# Nanobody substitutions against a nucleotidyltransferase domain

The target is a polymerase beta nucleotidyltransferase domain-containing protein.

Target sequence: MSKRDKEIIARCAKKYRVSSIYLFGSSLDKNVYNDIDLAVRGIKPEVFFKFYGELLRNLSKPVDLVDLSNKSLFNQIIEEQGVRIYG

Starting nanobody sequence: EVQLVESGGGVVQPGGSLRLSCAASGSTISNSPLYWYRQAAGIERELIATISSYGQIMYVDSVKGRFTISRDNSENTMYLQMNSLRAEDTGLYYCAAFLRSGGERRMYWGQGTLVTVSS

In silico complex, binder last:
Amino acid sequence: MSKRDKEIIARCAKKYRVSSIYLFGSSLDKNVYNDIDLAVRGIKPEVFFKFYGELLRNLSKPVDLVDLSNKSLFNQIIEEQGVRIYG
Amino acid sequence: EVQLVESGGGVVQPGGSLRLSCAASGSTISNSPLYWYRQAAGIERELIATISSYGQIMYVDSVKGRFTISRDNSENTMYLQMNSLRAEDTGLYYCAAFLRSGGERRMYWGQGTLVTVSS
């Protein structure tokens, strides 16, 4: 993941007061050109879509954003196996 | 050639309902992130509903409880069911998806379908 994309993610996370962000899925495979798969914790529901839309506009690759506040087996795996990149 | 084509827009009275369709061709929507955006006059296009590639469905607060995003993989089509429509829902509605074209995934947009809510 590019340095510029990391900077954009961090700036947006601060702007929307996000607690933490994890990189997961195919984004962790450095041998494959992949989407940016992000999971977020600690974002207010009313700003989630503003945050996601801003990421989609500004990042260099397709973005998939998951909210970890939803309880699911998939989200638990993300927290166990993902890489924290903010917070 | 990968395309998204919206349909189902129209004029409806407040309190009415519309169902928007977004048919994909040239690529499958299965397990792809899917989006609906809307654009009112003089405002930037806003994300209003999404299905993540992992199946998580989310809505902006202004439409929550009134709109439902869904997909039908057998028809390669996504939908936006809009109920209890209000004048402020008037705008141009776009579907968008990350779809595979050749060896890479890209964001594709439909042309937009107009929804007008007026008495």

Every structure and change in binding described here comes from computation rather than measurement.

## Mutant 1

Problem: The starting nanobody is the first template, meaning the best design so far. What happens with Y to K at position 35 in CDR1, plus M to S at position 58 and Y to R at position 59 in CDR2?

Solution: Computed binding goes down, and the mutant cannot be placed reliably. In the template, binder Y35 lies against target Y52 and L56 and hydrogen-bonds to Y52 and the V63 backbone. Binder M58 covers target F48 and F49, while binder Y59 only grazes F49. Polar replacements probably suit this hydrophobic surface poorly, though no single substitution can be blamed.

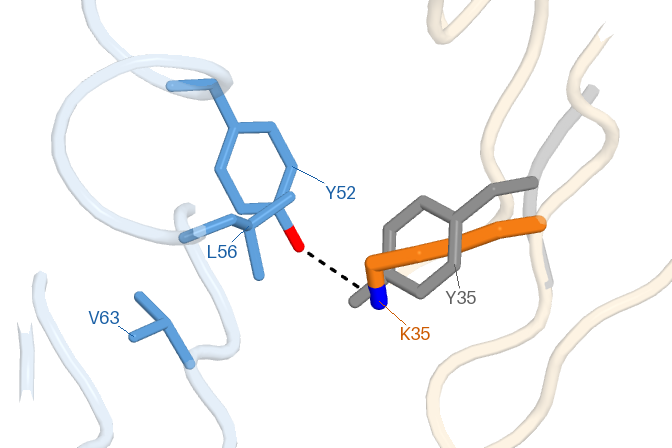
Y to K at position 35, with the old side chain gray, the new one orange, and target Y52, L56 and V63 blue. Only one of the repeated predictions is pictured each time, with dashes for its possible hydrogen bonds; a bond that most other predictions lack is treated as absent in the text.

## Mutant 2

Problem: What follows from Y to D at position 35, Y to F at position 54 in CDR2, and E to M at position 104 in CDR3?

Solution: The modelled interaction gets weaker, with no dependable pose. Aspartate may be too short and charged to replace the binder's Y35 ring. The other substitutions could also matter: in the template, Y54 rests on target F24 and F74, and E104 brushes target Y33.

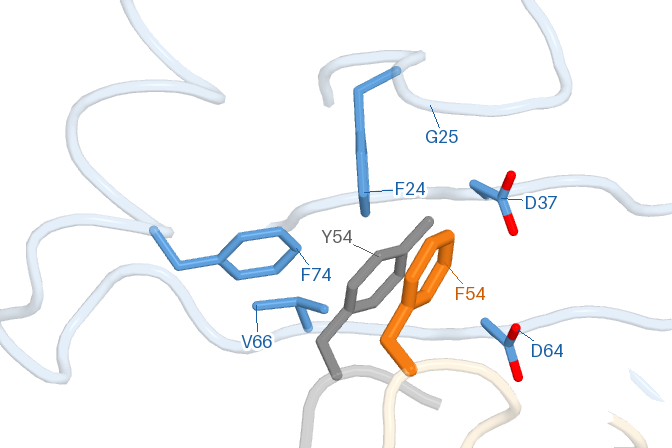
Y to F at position 54, near target F24, D37, D64 and F74.

## Mutant 3

Problem: How does R to N at position 105, in CDR3, fare alone?

Solution: It is inferior by the score. Binder R105 forms a salt bridge with target D35, which short, neutral asparagine cannot reproduce. That loss is the likely cause, although the mutant's placement is uncertain.

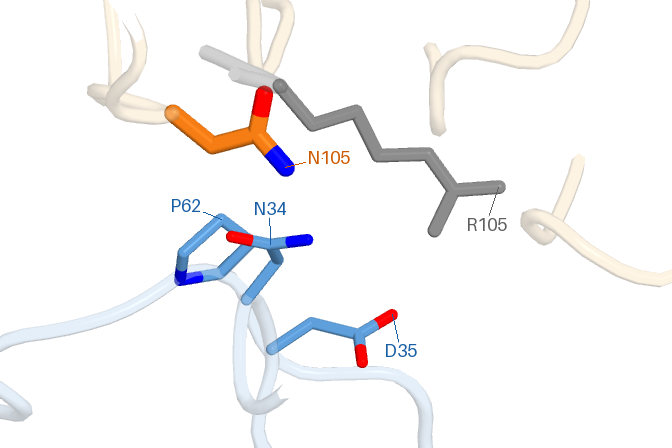
R to N at position 105, beside target N34, D35 and P62.

## Mutant 4

Problem: What does M to R at position 58 do?

Solution: Computed binding stays about level. Arginine keeps methionine's contacts with target F48 and F49 and adds a salt bridge to target D67. The cost of drawing the charges away from water may offset the new pairing. The template keeps methionine.

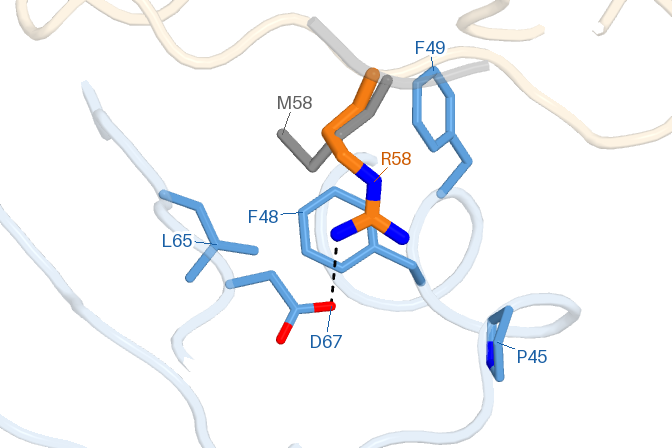
M to R at position 58, with target F48, F49 and D67.

## Mutant 5

Problem: Within CDR2, what comes of Y to M at position 54, M to Y at position 58, and Y to M at position 59?

Solution: Computed binding falls, and no trustworthy pose emerges. The binder loses the ring that meets target F24 and F74 and gains a bulky one at the position facing target F48 and F49. Either might disturb the fit, but the three substitutions cannot be separated.

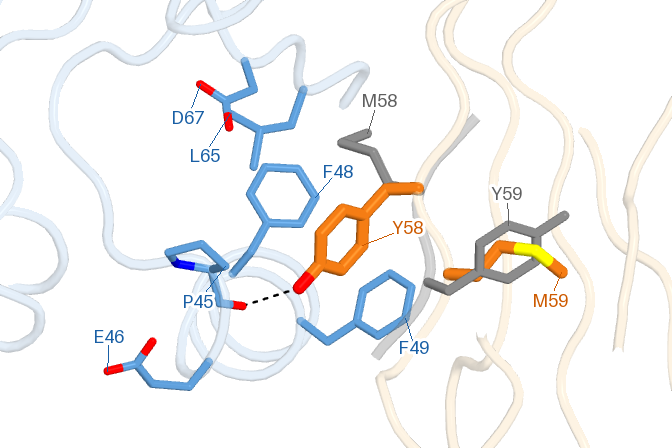
M to Y at position 58 and Y to M at position 59, near target F48, F49 and D67.

## Mutant 6

Problem: What is the effect of Y to L at position 59?

Solution: The modelled interaction gets stronger, and this mutant becomes the template. Tyrosine and leucine both merely skim target F49, so the contacts do not explain the gain.

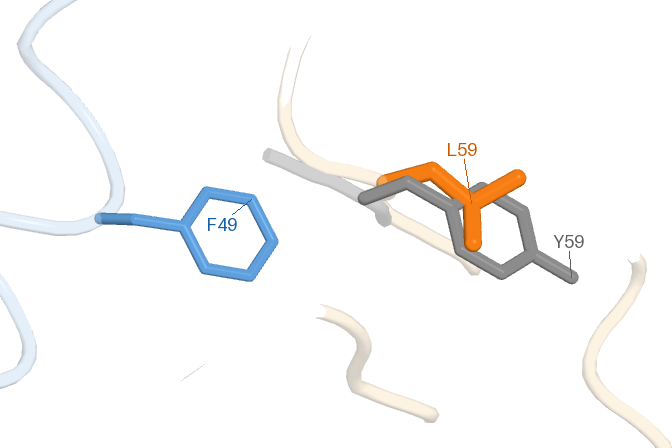
Y to L at position 59, beside target F49.

## Mutant 7

Problem: How does this template respond to R to Y at position 105?

Solution: Computed binding drops, and the pose is unresolved. Tyrosine is large and can hydrogen-bond, but has no positive charge to pair with target D35. Together with mutant 3, this suggests that neither polarity nor bulk replaces the salt bridge.

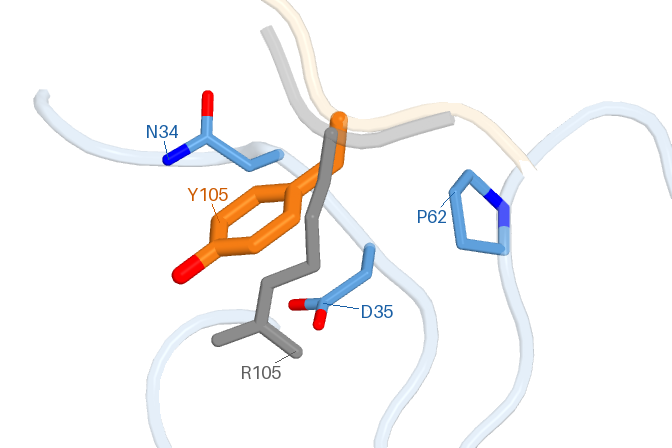
R to Y at position 105, laid onto the template's pose near target N34, D35 and P62.

## Mutant 8

Problem: What happens with M to I at position 58?

Solution: The mutant is about equal by the score and is not carried forward. Isoleucine sits against target F48 and F49 as methionine does, so these rings seem to accept either a branched or a flexible nonpolar partner.

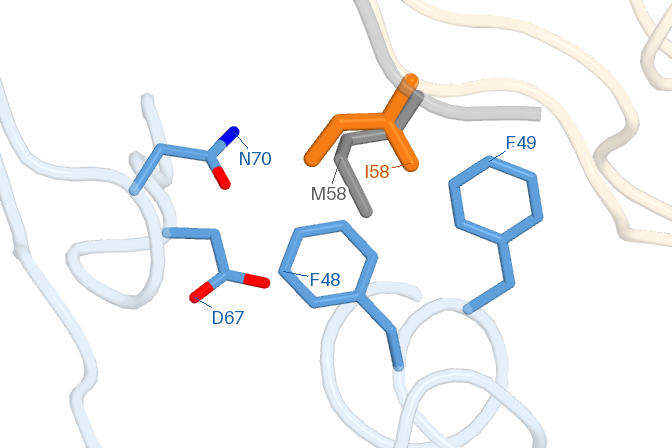
M to I at position 58, with target F48, F49, D67 and N70.

## Mutant 9

Problem: Where does L to I at position 59 leave the design?

Solution: The modelled interaction is essentially unchanged, and leucine stays. Both isomers make only glancing contact with target F49, which may be why moving the branch matters little.

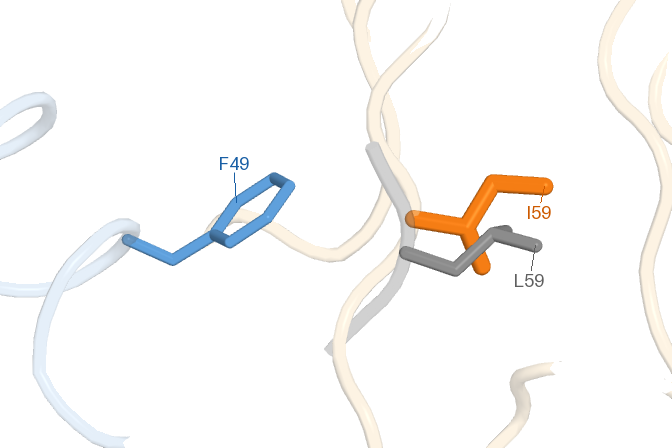
L to I at position 59, next to target F49.

## Mutant 10

Problem: What results from F to V at position 98, in CDR3?

Solution: Computed binding goes up, and V98 joins L59 in the template. Phenylalanine touches target L56 and P62, whereas valine reaches only P62. Meanwhile, binder R105 now nestles against target D35 in addition to forming its salt bridge. The smaller side chain may let the loop settle differently.

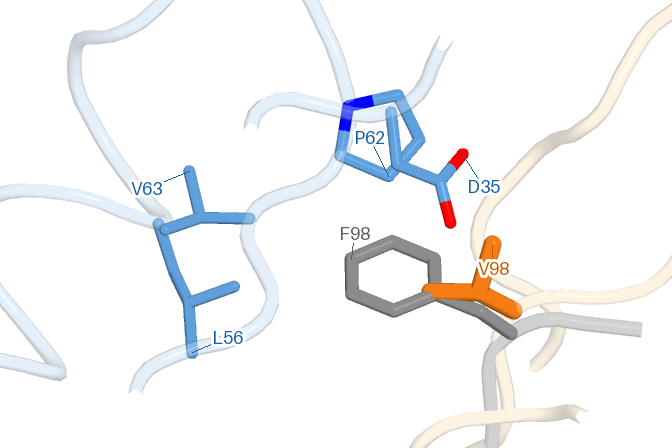
F to V at position 98, among target D35, L56, P62 and V63.

## Mutant 11

Problem: How does R to H at position 105 compare with the template?

Solution: By the score, it is inferior. Histidine still lies against target D35, but a hydrogen bond replaces the salt bridge. Because histidine is mostly uncharged at neutral pH, this again points to the value of a positive charge here.

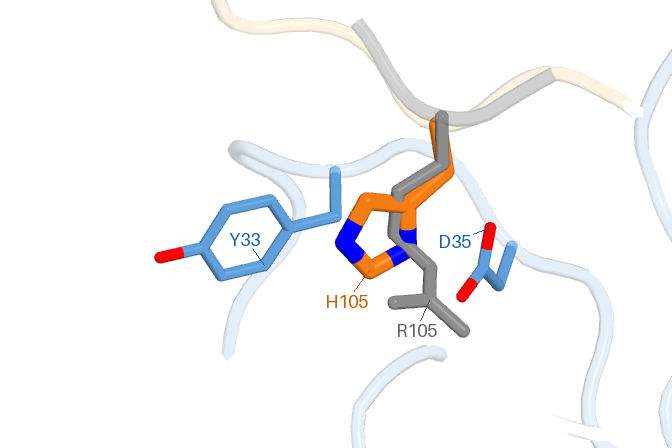
R to H at position 105, with target Y33 and D35.

## Mutant 12

Problem: What follows from P to I at position 33 in CDR1, with S to R at position 52 and Q to E at position 56 in CDR2?

Solution: The modelled interaction gets much weaker, with no reliable pose. In the template, P33 rests on target D64, and S52 lightly touches target D64, L65 and V66. Binder Q56 lies along target V66 and D67 and hydrogen-bonds to the D67 backbone. All three substitutions face one target strand, where crowding or charge repulsion could be responsible.

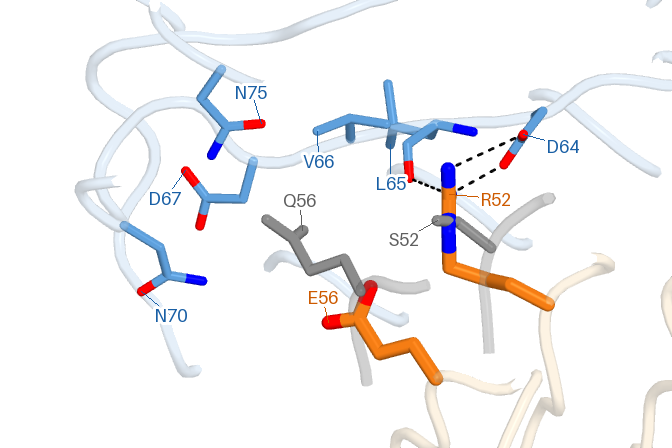
S to R at position 52 and Q to E at position 56, along target D64, L65, V66 and D67.

## Mutant 13

Problem: What does P to E at position 33 do alone?

Solution: Computed binding goes down. Glutamate touches target D64 as proline does, but brings a negative charge close to target D35, D37 and D64. Repulsion from this acidic cluster is the likely reason, and losing proline's rigidity may contribute.

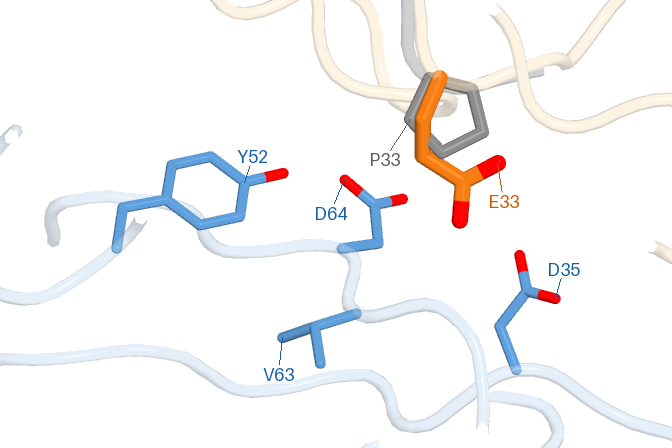
P to E at position 33, near target D35, Y52, V63 and D64.

## Mutant 14

Problem: How do P to N at position 33, S to N at position 53 in CDR2, and Q to K at position 56 fare together?

Solution: The mutant is far inferior by the score and cannot be positioned with confidence. Binder S53 normally hydrogen-bonds to target D64 through both backbone and side chain, while binder P33 and Q56 meet the same strand. Adding a positive charge for this acidic surface evidently does not suffice, perhaps because the hydrogen bonds need precise geometry. Each substitution's share is unknown.

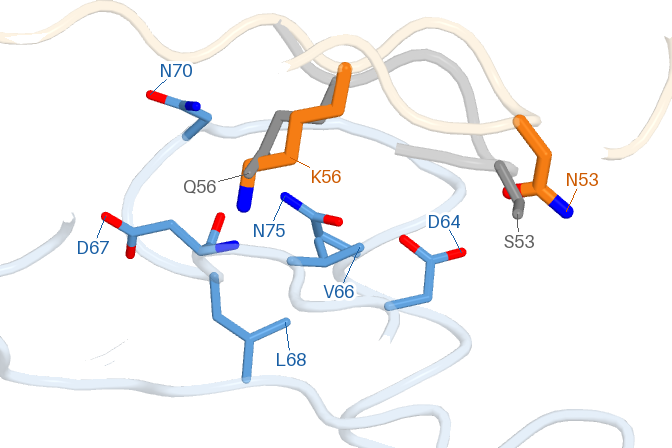
Q to K at position 56 and S to N at position 53, laid onto the template's pose near target D64, V66 and D67.

## Mutant 15

Problem: What happens with L to Y at position 59, which restores the starting residue?

Solution: Computed binding holds roughly steady, so leucine remains. Either residue just grazes target F49. The advantage of leucine in mutant 6 does not show in this template, which carries V98, and the contacts offer no reason.

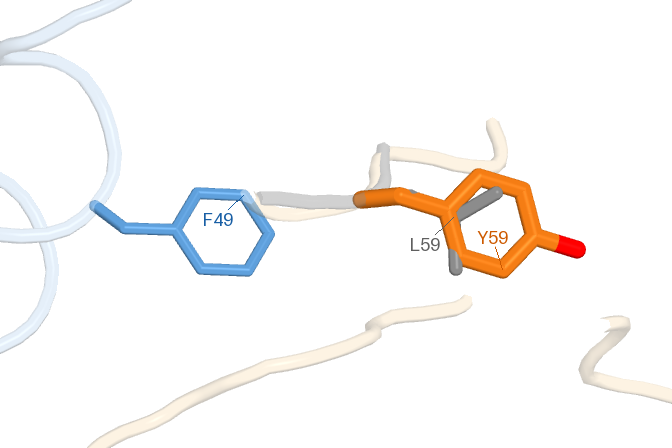
L to Y at position 59, beside target F49.

## Mutant 16

Problem: What is the effect of E to G at position 104?

Solution: The modelled interaction stays much the same, and the template keeps glutamate. Its faint contact with target Y33 gives way to no lasting contact at all, suggesting that this side chain contributes little.

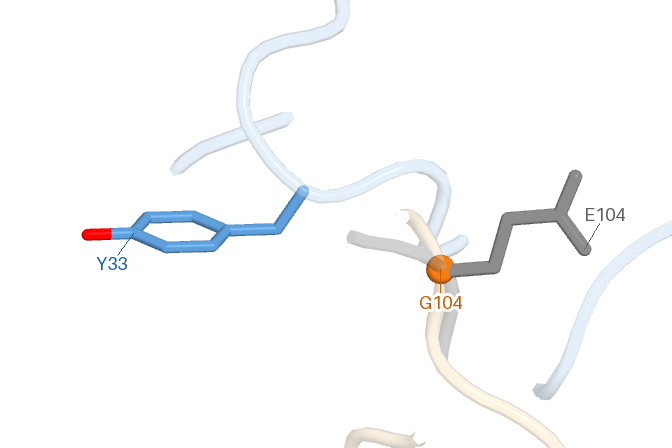
E to G at position 104, near target Y33.

## Mutant 17

Problem: How does Q to E at position 56 fare by itself?

Solution: Computed binding goes down sharply, leaving no credible pose. Glutamine's amide can donate a hydrogen bond to the backbone of target D67. Glutamate has nearly the same shape but lacks that donor, and would probably be repelled by the aspartate. This substitution could alone account for the large loss in mutant 12, though it does not clear the other two.

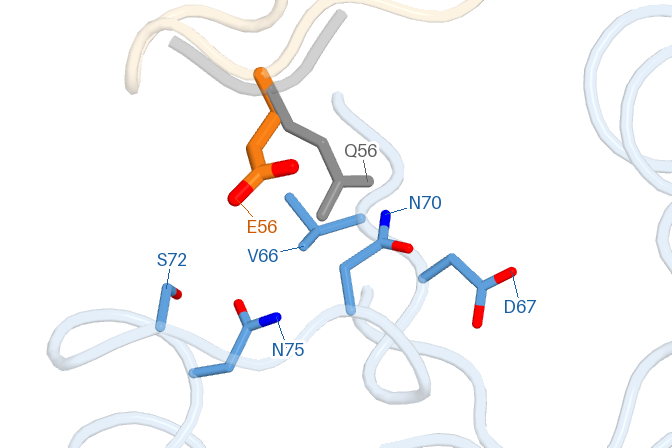
Q to E at position 56, with target V66, D67, N70 and N75.

## Mutant 18

Problem: What comes of Y to F at position 35, M to I at position 58, and V to F at position 98?

Solution: The mutant is superior by the score and becomes the template. Binder F35 loses tyrosine's hydrogen bonds but stays against target Y52 and L56, and binder I58 still covers target F48 and F49. Binder F98 regains target L56, which binder M107 now touches too. Binder R105 keeps its salt bridge to target D35 but loses the extra packing.

This sequence differs from mutant 8, which only matches an earlier template, solely at position 35. That indirectly credits phenylalanine, perhaps because burying a hydroxyl here costs more than its hydrogen bonds return.

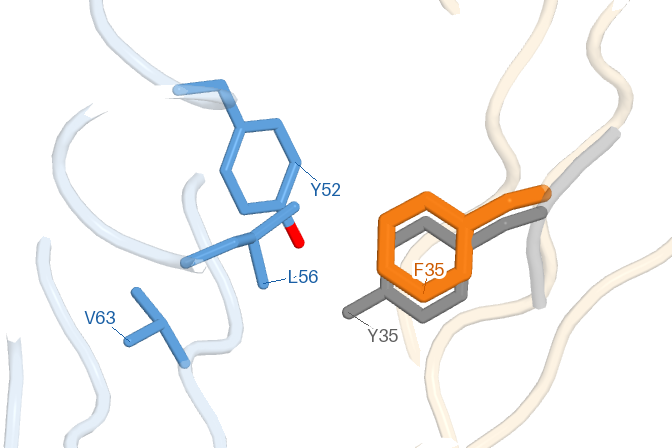
Y to F at position 35, with target Y52, L56 and V63.

## The resulting design

Mutant 18 is the best overall, with computed binding far above the start and a moderately confident predicted interface. It carries Y to F at position 35, M to I at position 58, and Y to L at position 59.

Final sequence: EVQLVESGGGVVQPGGSLRLSCAASGSTISNSPLFWYRQAAGIERELIATISSYGQIILVDSVKGRFTISRDNSENTMYLQMNSLRAEDTGLYYCAAFLRSGGERRMYWGQGTLVTVSS

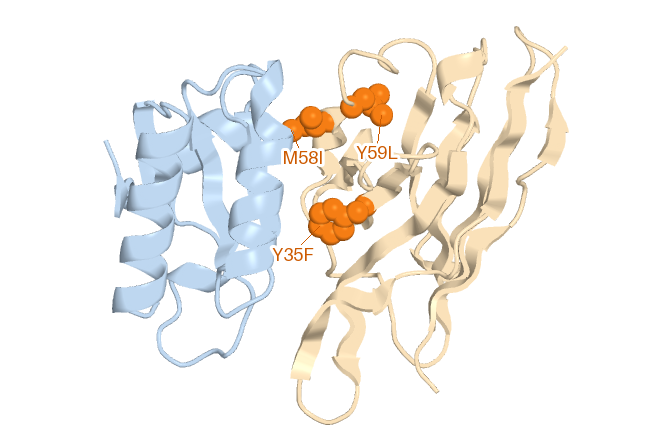
The whole final complex, with the target pale blue, the binder pale orange, and side chains that differ from the start as orange spheres.

## What this target wants from a binder

The predictions favor nonpolar cover for target F48, F49, Y52 and L56. At binder position 35, phenylalanine fares best of the residues tried. Position 58 accepts methionine, isoleucine or arginine, each offering a hydrocarbon surface, and position 98 works with valine or phenylalanine depending on context. Binder L47, T50, V60 and M107 also meet this patch but are never varied.

Along the target's acidic stretch, the predictions favor binder Q56 as a hydrogen-bond donor to the D67 backbone and binder R105 as a charged partner for D35. The best design also keeps P33 and S53 against target D64, and Y54 against target F24 and F74 with a hydrogen bond to target D37. Positions 53 and 54 are changed only in combinations, so their requirements are less certain.

The clearest things to avoid are glutamate at binder position 33 or 56 and loss of the positive charge at 105. Charged residues at 35 appear only in combinations that lower computed binding. Binder positions 59 and 104 scarcely reach the target and seem more tolerant, with leucine at 59 favored in one comparison.